User: The target is a PLD-like domain-containing protein from Halobacteria, possibly a single domain of it: MVEQAVFDNRFTERLVVEAVRRLFDADGTVYLATGYLTWSGYLAIRDKILEFLARSPDNRVVIVVSTGADQFSRLVATALWNLDFDDRIRLLTYRDGFVHPKLYLRDGPDPALVMGSANLTWDGLGKNLELAWYYEPDDPADPVFQSHLEWMLRFVTACDRVTPADLKRYVRLRKTIDTWTSKGRINLSTMLRRAVPFGRRSSSFEAPLSFDDEQ

The starting nanobody is: DVQLVESGGGLVQPGGSLRLSCAASGRTSSIYYMGWFRQAPGKEREFIGAIRWKGGARYYALSEKGRFTISRDNSKNTLYLQMNSLRPEDTAVYYCAAARGFPLARAGEADYWGQGTLVTVSS

Here is the predicted structure of the unmutated complex.
Amino acid sequence: MVEQAVFDNRFTERLVVEAVRRLFDADGTVYLATGYLTWSGYLAIRDKILEFLARSPDNRVVIVVSTGADQFSRLVATALWNLDFDDRIRLLTYRDGFVHPKLYLRDGPDPALVMGSANLTWDGLGKNLELAWYYEPDDPADPVFQSHLEWMLRFVTACDRVTPADLKRYVRLRKTIDTWTSKGRINLSTMLRRAVPFGRRSSSFEAPLSFDDEQ
Amino acid sequence: DVQLVESGGGLVQPGGSLRLSCAASGRTSSIYYMGWFRQAPGKEREFIGAIRWKGGARYYALSEKGRFTISRDNSKNTLYLQMNSLRPEDTAVYYCAAARGFPLARAGEADYWGQGTLVTVSS
Repeated sequence: MVEQAVFDNRFTERLVVEAVRRLFDADGTVYLATGYLTWSGYLAIRDKILEFLARSPDNRVVIVVSTGADQFSRLVATALWNLDFDDRIRLLTYRDGFVHPKLYLRDGPDPALVMGSANLTWDGLGKNLELAWYYEPDDPADPVFQSHLEWMLRFVTACDRVTPADLKRYVRLRKTIDTWTSKGRINLSTMLRRAVPFGRRSSSFEAPLSFDDEQ
Repeated sequence: DVQLVESGGGLVQPGGSLRLSCAASGRTSSIYYMGWFRQAPGKEREFIGAIRWKGGARYYALSEKGRFTISRDNSKNTLYLQMNSLRPEDTAVYYCAAARGFPLARAGEADYWGQGTLVTVSS
């Protein structure tokens, strides 16, 4: 049977973090496309990420982040670097606009998704009044799940991969900027938006995709 | 360990058609994506298209839409590439690729590669 529920951090008494954490309870590849990924948001799901990766060597996590001011925590960047970053956690960035979707999904034998208003921040996951939909189909071929997965595949294949070297550079720059901003010495939010995008263009080919409607 | 073996390459005239096959063997239960790349002399490997092995979604590099079709036979663990309206520019070594969990769109996502099959399109 299809399962679904609404999560909102308030009226339903169901926290959005509970839905996102469920995505790590079965095997597969978990995609996290978010506008903001903060330290508190990461901590709210970190134990589930570690359990998920330990459970099977084939489990994978794909995270898409933006490098605007405050959108991606340097502490999370450091933590991801220490988690064997390049083999089973893949960090991606999108260069062609502001990233604001909130779509979290597990692709695998037992697929599920969470979509709604909440970023990966504690404000989104547990504090603000949000609205999020949890959907768990019976069947990996379910057309509602597949349409969301197809969107995610178009998005991640349009992204650039963030290498460990790129991540090290980001952490160093961000630490300096955070220190100076906290002391009021300069306004660096504009400089973060102008920072050379981390992530490399891995080829001269931009891979726009078409999907076969026969699926 | 997964092994991929391509077949079906050869010489074909411009405007012709060819079907490539890729037989997968070994620990294939962990494969979520299979797809095709090609490499012309002096060029990087170029993505053609892929199929999500569990759930059936098929997707292609936009430049290849309409001429190439990916299909599969799950009972034989075999991926196919049907190529129509072939041009001399399609001359390349064609590679089958498989990935355990990351979607194929760039060569770096592939966990396994076949050895390739040569397709030559020449009048």

Where does it sit?

Reply: All structures and outcomes here come from computation, not measurement. Numbering is sequential along each chain. In the binder's CDR3, F102 lies against target R60, V62, R88 and R90, and P103 against target Y31 and L153. CDR1 and CDR2 both reach target D107, while CDR2 and nearby framework follow the target's tail from P208 to D212.

User: What do R106->G and G108->P do in CDR3? R106 hydrogen-bonds to the backbone of target T157 and C159, and binder G108 grazes target R90.

Reply: The pair is predicted to be deleterious. No reliable pose emerges, so lost hydrogen bonds and altered loop flexibility are only possible causes.

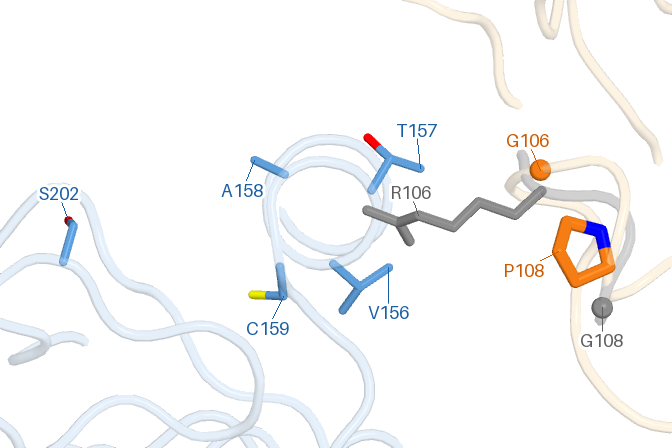
R106->G and G108->P near target T157 and C159, with old side chains gray, new ones orange and target residues blue. Each close-up shows one of several predicted models, with close polar atoms joined by dashes; the discussion ignores those that don't recur across predictions.

User: And K54->V in CDR2 with E109->D in CDR3? K54 just reaches target P140, and E109 forms a salt bridge with target R90.

Reply: This variant is predicted to be beneficial and becomes the best design so far. V54 rests on P140, and D109 keeps the salt bridge. A nonpolar side chain probably suits the proline ring, though neither replacement is tested alone.

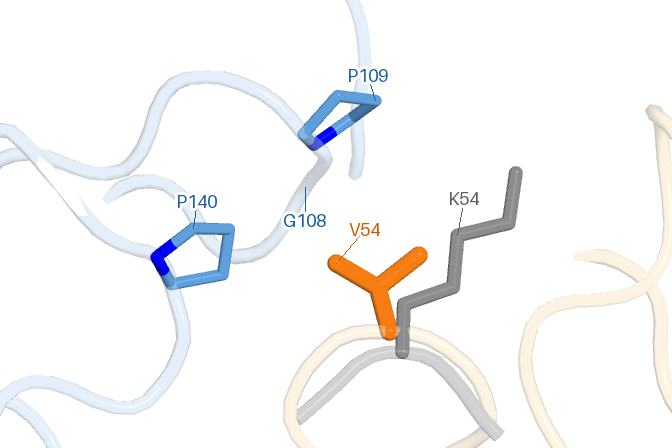
K54->V beside target G108, P109 and P140.

User: Building on that, what about G55->S in CDR2 and A105->E in CDR3? G55 skims target P140, A141 and Q146, and A105 sits against target T157.

Reply: They are predicted to be deleterious. The nanobody cannot be placed with confidence, but either larger side chain might crowd the interface.

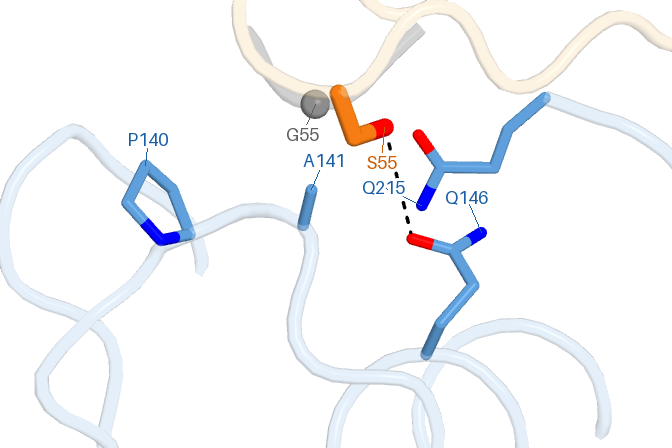
G55->S near target P140, A141 and Q146.

User: Suppose G55->E comes with Y33->H in CDR1, where Y33 hydrogen-bonds to target D107?

Reply: That combination is predicted to be strongly deleterious. Without a dependable pose, contacts cannot explain it or single out either replacement.

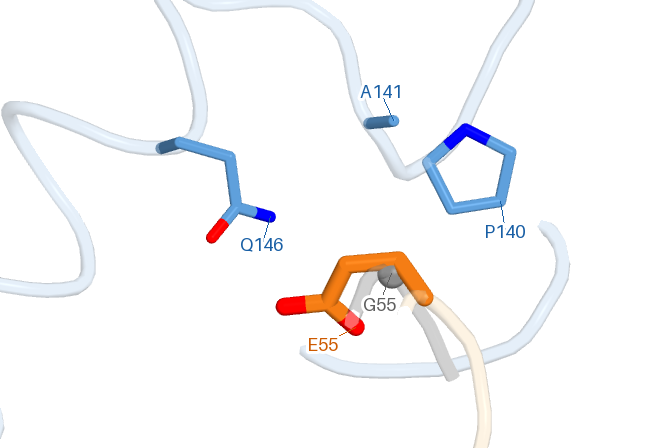
G55->E near target P140, A141 and Q146.

User: How about G56->A in CDR2 with F102->V? G56 brushes target E214, and F102 lies against target V62 and the three arginines.

Reply: The effect is predicted to be strongly deleterious, and the placement is uncertain. Valine may be too small to cover the surface that the aromatic ring spans.

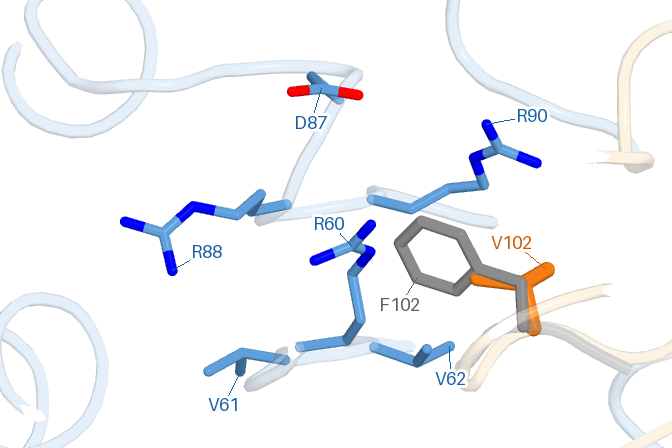
F102->V among target R60, V62, R88 and R90.

User: What if F102->E at that patch accompanies P103->L, where the proline meets target Y31 and L153?

Reply: These replacements are predicted to be deleterious, with no trustworthy pose. Despite its arginines, the patch may favor nonpolar packing over an opposite charge, and losing proline could also loosen the loop.

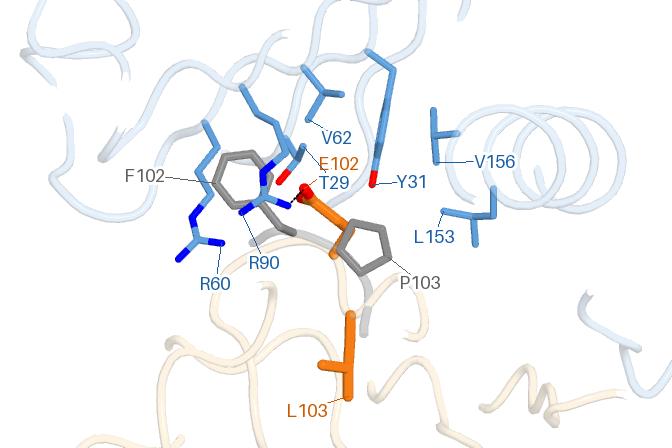
F102->E and P103->L near target Y31, R60, R90 and L153.

User: Consider S30->H in CDR1 and R100->Q in CDR3. S30 lightly touches target D58, while R100 forms a salt bridge with it but sits near the like charge of target R60.

Reply: The variant is predicted to be deleterious. Its pose is unresolved, though losing the salt bridge might outweigh any relief from repulsion.

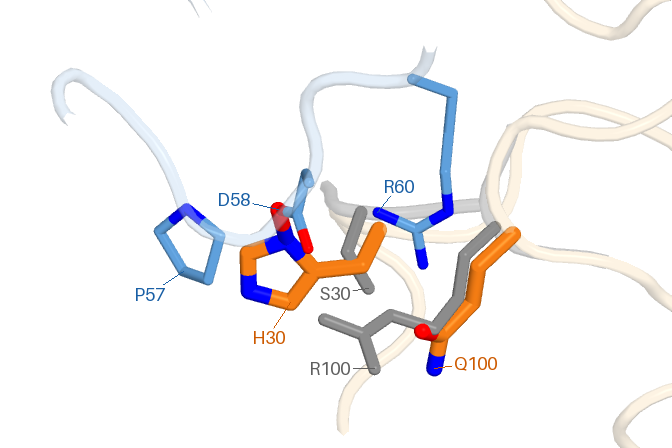
S30->H and R100->Q near target D58 and R60.

User: What happens with Y32->L in CDR1 and G101->Y in CDR3? Y32 rests on target G28 and G108, and G101 makes a backbone hydrogen bond with target T29.

Reply: Together they are predicted to be strongly deleterious. No reliable contacts are available, but tyrosine may not fit where glycine approaches the target so closely.

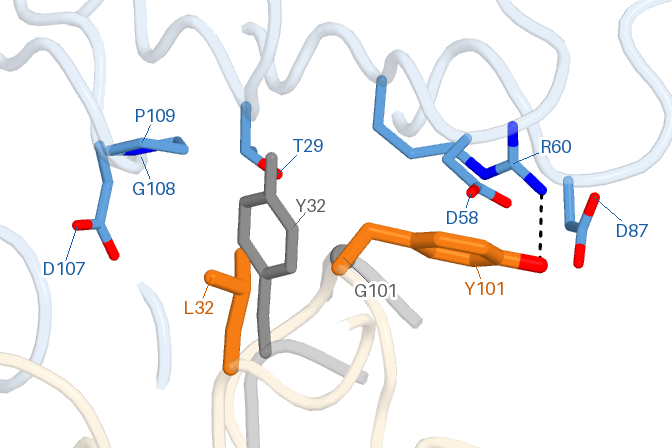
Y32->L and G101->Y near target T29, R60 and G108.

User: And S30->K with R100->L, at the two positions facing target D58?

Reply: This is predicted to be deleterious. K30 takes over the salt bridge to D58, and L100 hardly reaches target R60. Elsewhere, binder R58 loses its salt bridge to target D212, and R106 its hydrogen bond to target T157, so the new pairing apparently falls short of compensating.

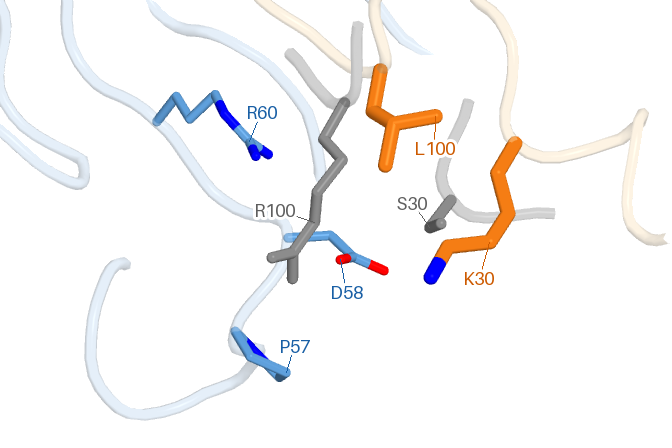
S30->K and R100->L beside target D58 and R60.

User: What about combining Y33->H and F102->E, at the contacts with target D107 and the arginine patch?

Reply: The combination is predicted to be strongly deleterious and yields no convincing pose. Removing the F102 ring is a plausible cause, though it is not isolated.

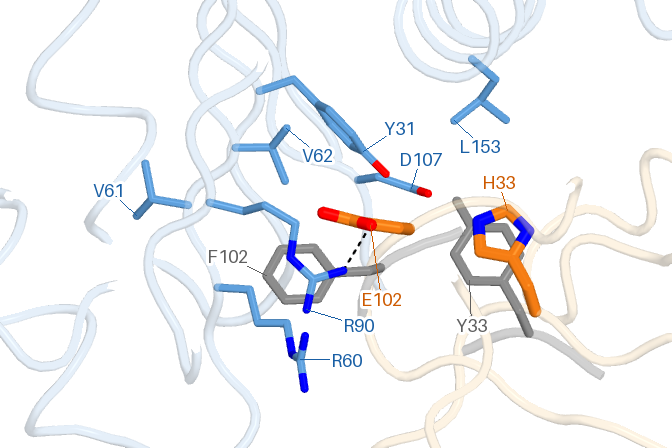
Y33->H and F102->E near target R60, R90, D107 and L153.

User: Now take Y33->H with R58->T in CDR2. Y33 bonds to target D107, and R58 holds target D212 through a salt bridge and a backbone hydrogen bond.

Reply: This pair is predicted to be strongly beneficial, and joins V54 and D109 in the best design so far. The pose shifts: H33 meets target L153, and T58 makes a backbone hydrogen bond with target E150. Binder A57 engages target Q146 and L149, and framework F47 reaches target T157. Meanwhile binder R52 leaves L149, and Y59 leaves the target's tail.

Trading the tail for this helix probably helps. Since Y33->H also appears in two poor variants, its effect cannot be judged apart from its partner.

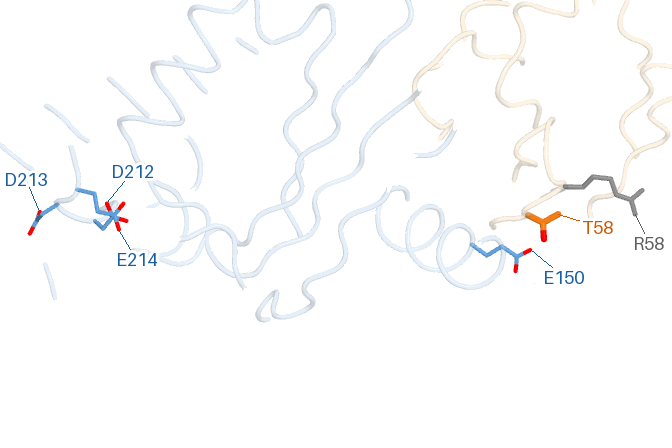
R58->T with target E150 and D212.

User: From there, what do H33->Y and F102->W do? H33 contacts target L153, and F102 still occupies the arginine patch.

Reply: They are predicted to be strongly deleterious. Y33 keeps L153 and regains target D107, and W102 touches the same four residues as F102. However, the pose shifts and binder F47 and A57 lose their new helix contacts, which likely costs more than the restored bond provides.

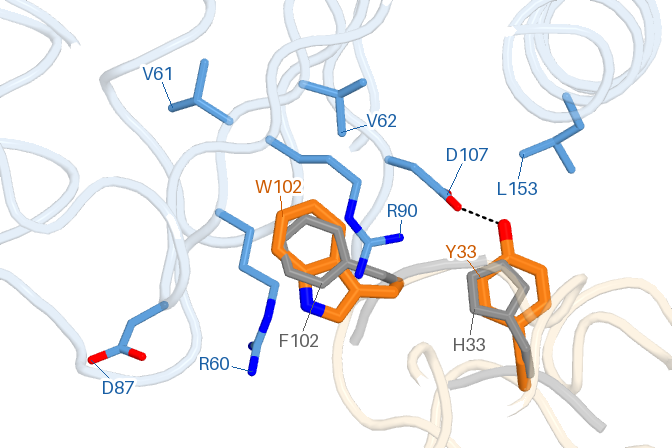
H33->Y and F102->W near target R60, R90, D107 and L153.

User: How does G55->Y fare with F102->G? G55 still skims target P140, A141 and Q146, while F102 covers its patch.

Reply: That variant is predicted to be deleterious. Y55 leans on P140, and G102 makes a backbone hydrogen bond with target T29. CDR3 gains other polar contacts, but binder V54 loses P140, and A57 loses target Q146 and L149. The gains seem insufficient to replace these contacts and the ring.

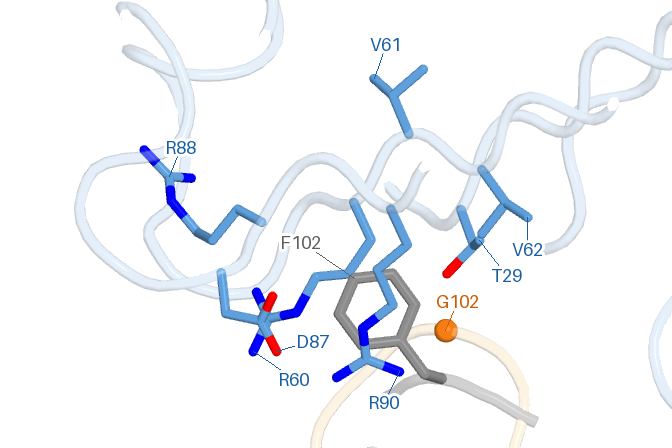
F102->G near target T29, R60, V62 and R90.

User: And T58->N with P103->S? T58 bonds to target E150, and P103 nestles against target Y31, L153 and V156.

Reply: The result is predicted to be strongly deleterious. In a shifted pose, N58 pairs with the backbone of target D212, and S103 only grazes Y31 and L153. Binder H33, F47 and A57 lose helix contacts. Both the return to the tail and reduced nonpolar packing may contribute.

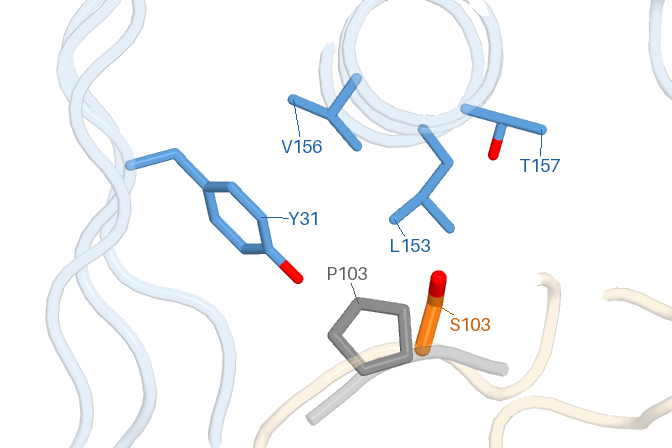
P103->S beside target Y31, L153 and V156.

User: What of G56->Y and G101->A? G56 now brushes target Q146 and E150, and G101 target T29 and R60.

Reply: These are predicted to be deleterious. Y56 contacts target A141, while A101 rests on R60 and makes a backbone hydrogen bond with T29. Binder R106 loses a salt bridge with target D160, which hints that the added bulk disturbs CDR3.

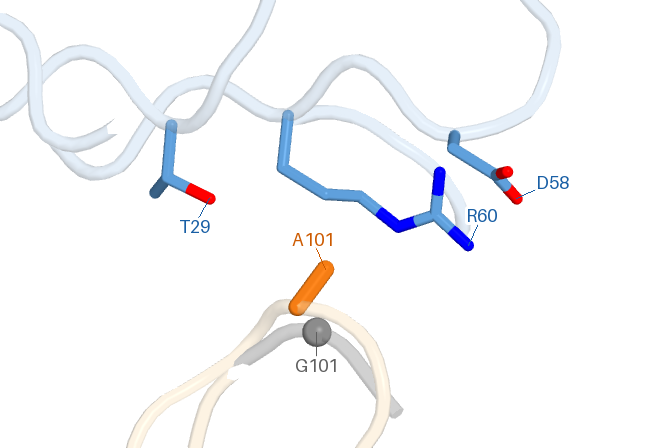
G101->A near target T29, D58 and R60.

User: Suppose G55->D, at the light contact with target Q146, comes with F102->W in the arginine patch?

Reply: The pairing is predicted to be deleterious. D55 hydrogen-bonds to Q146, W102 adds target I89, and binder Y32 gains hydrogen bonds. Yet binder A57 loses target Q146, L149 and E150, suggesting that its seat on the helix matters more.

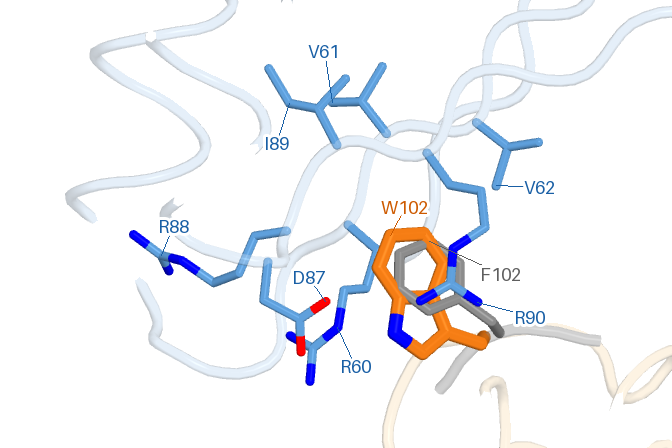
F102->W among target R60, V62, I89 and R90.

User: What about Y32->R and V54->L? Y32 now only skims target D58, and V54 rests on target P140.

Reply: This variant is predicted to be beneficial, and both replacements are kept. R32 hydrogen-bonds to target T29 and the backbone of D58, while L54 spreads across target G108, P109 and P140. Binder F102 adds target I89, although H33 loses target L153. Longer reach at both positions may explain the gain, but their shares cannot be separated.

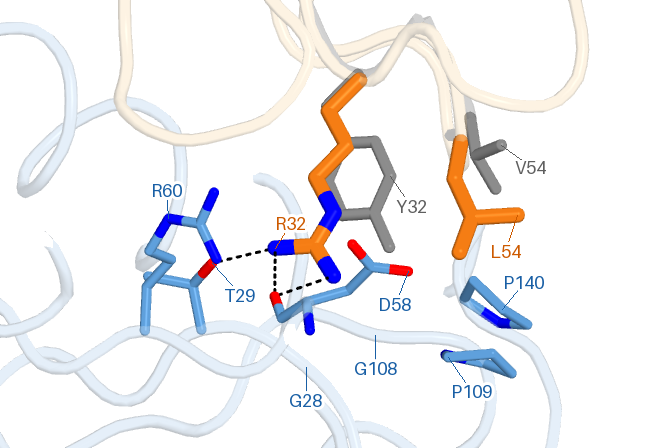
Y32->R and V54->L near target T29, D58, G108, P109 and P140.

User: Which design comes out best overall?

Reply: The one carrying Y32->R, Y33->H, K54->L, R58->T and E109->D, whose predicted binding is far better than the start's, with a confidently modelled interface: DVQLVESGGGLVQPGGSLRLSCAASGRTSSIRHMGWFRQAPGKEREFIGAIRWLGGATYYALSEKGRFTISRDNSKNTLYLQMNSLRPEDTAVYYCAAARGFPLARAGDADYWGQGTLVTVSS

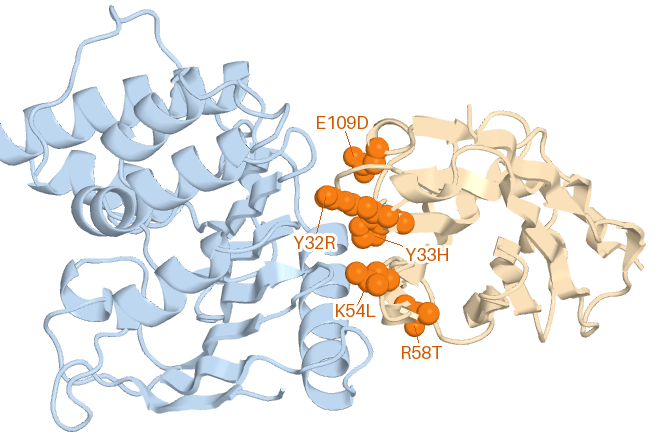
The final complex, with the target pale blue, the binder pale orange and side chains that differ from the start as orange spheres.

User: What does this target want from a binder?

Reply: The predictions favor a nonpolar CDR3 core, with phenylalanine at 102 against target V62 and the surrounding arginines, and proline at 103 against target Y31, L153 and V156. Complementary charges flank it: binder R106 pairs with target D160, D109 with target R90, and, from CDR2, R52 with target D107.

They also favor a long hydrogen-bond donor at binder position 32, an aliphatic side chain at 54, and threonine at 58 alongside histidine at 33. Binder F47, A57, T58 and Y59 then lie along the target helix from Q146 to T157.

They disfavor variants that draw CDR2 back to the tail, pull A57 off the helix, replace F102 or P103, or enlarge the binder's glycines at 55, 56 and 101, even when new contacts appear. Because every replacement comes paired with another, these preferences for single positions remain inferences.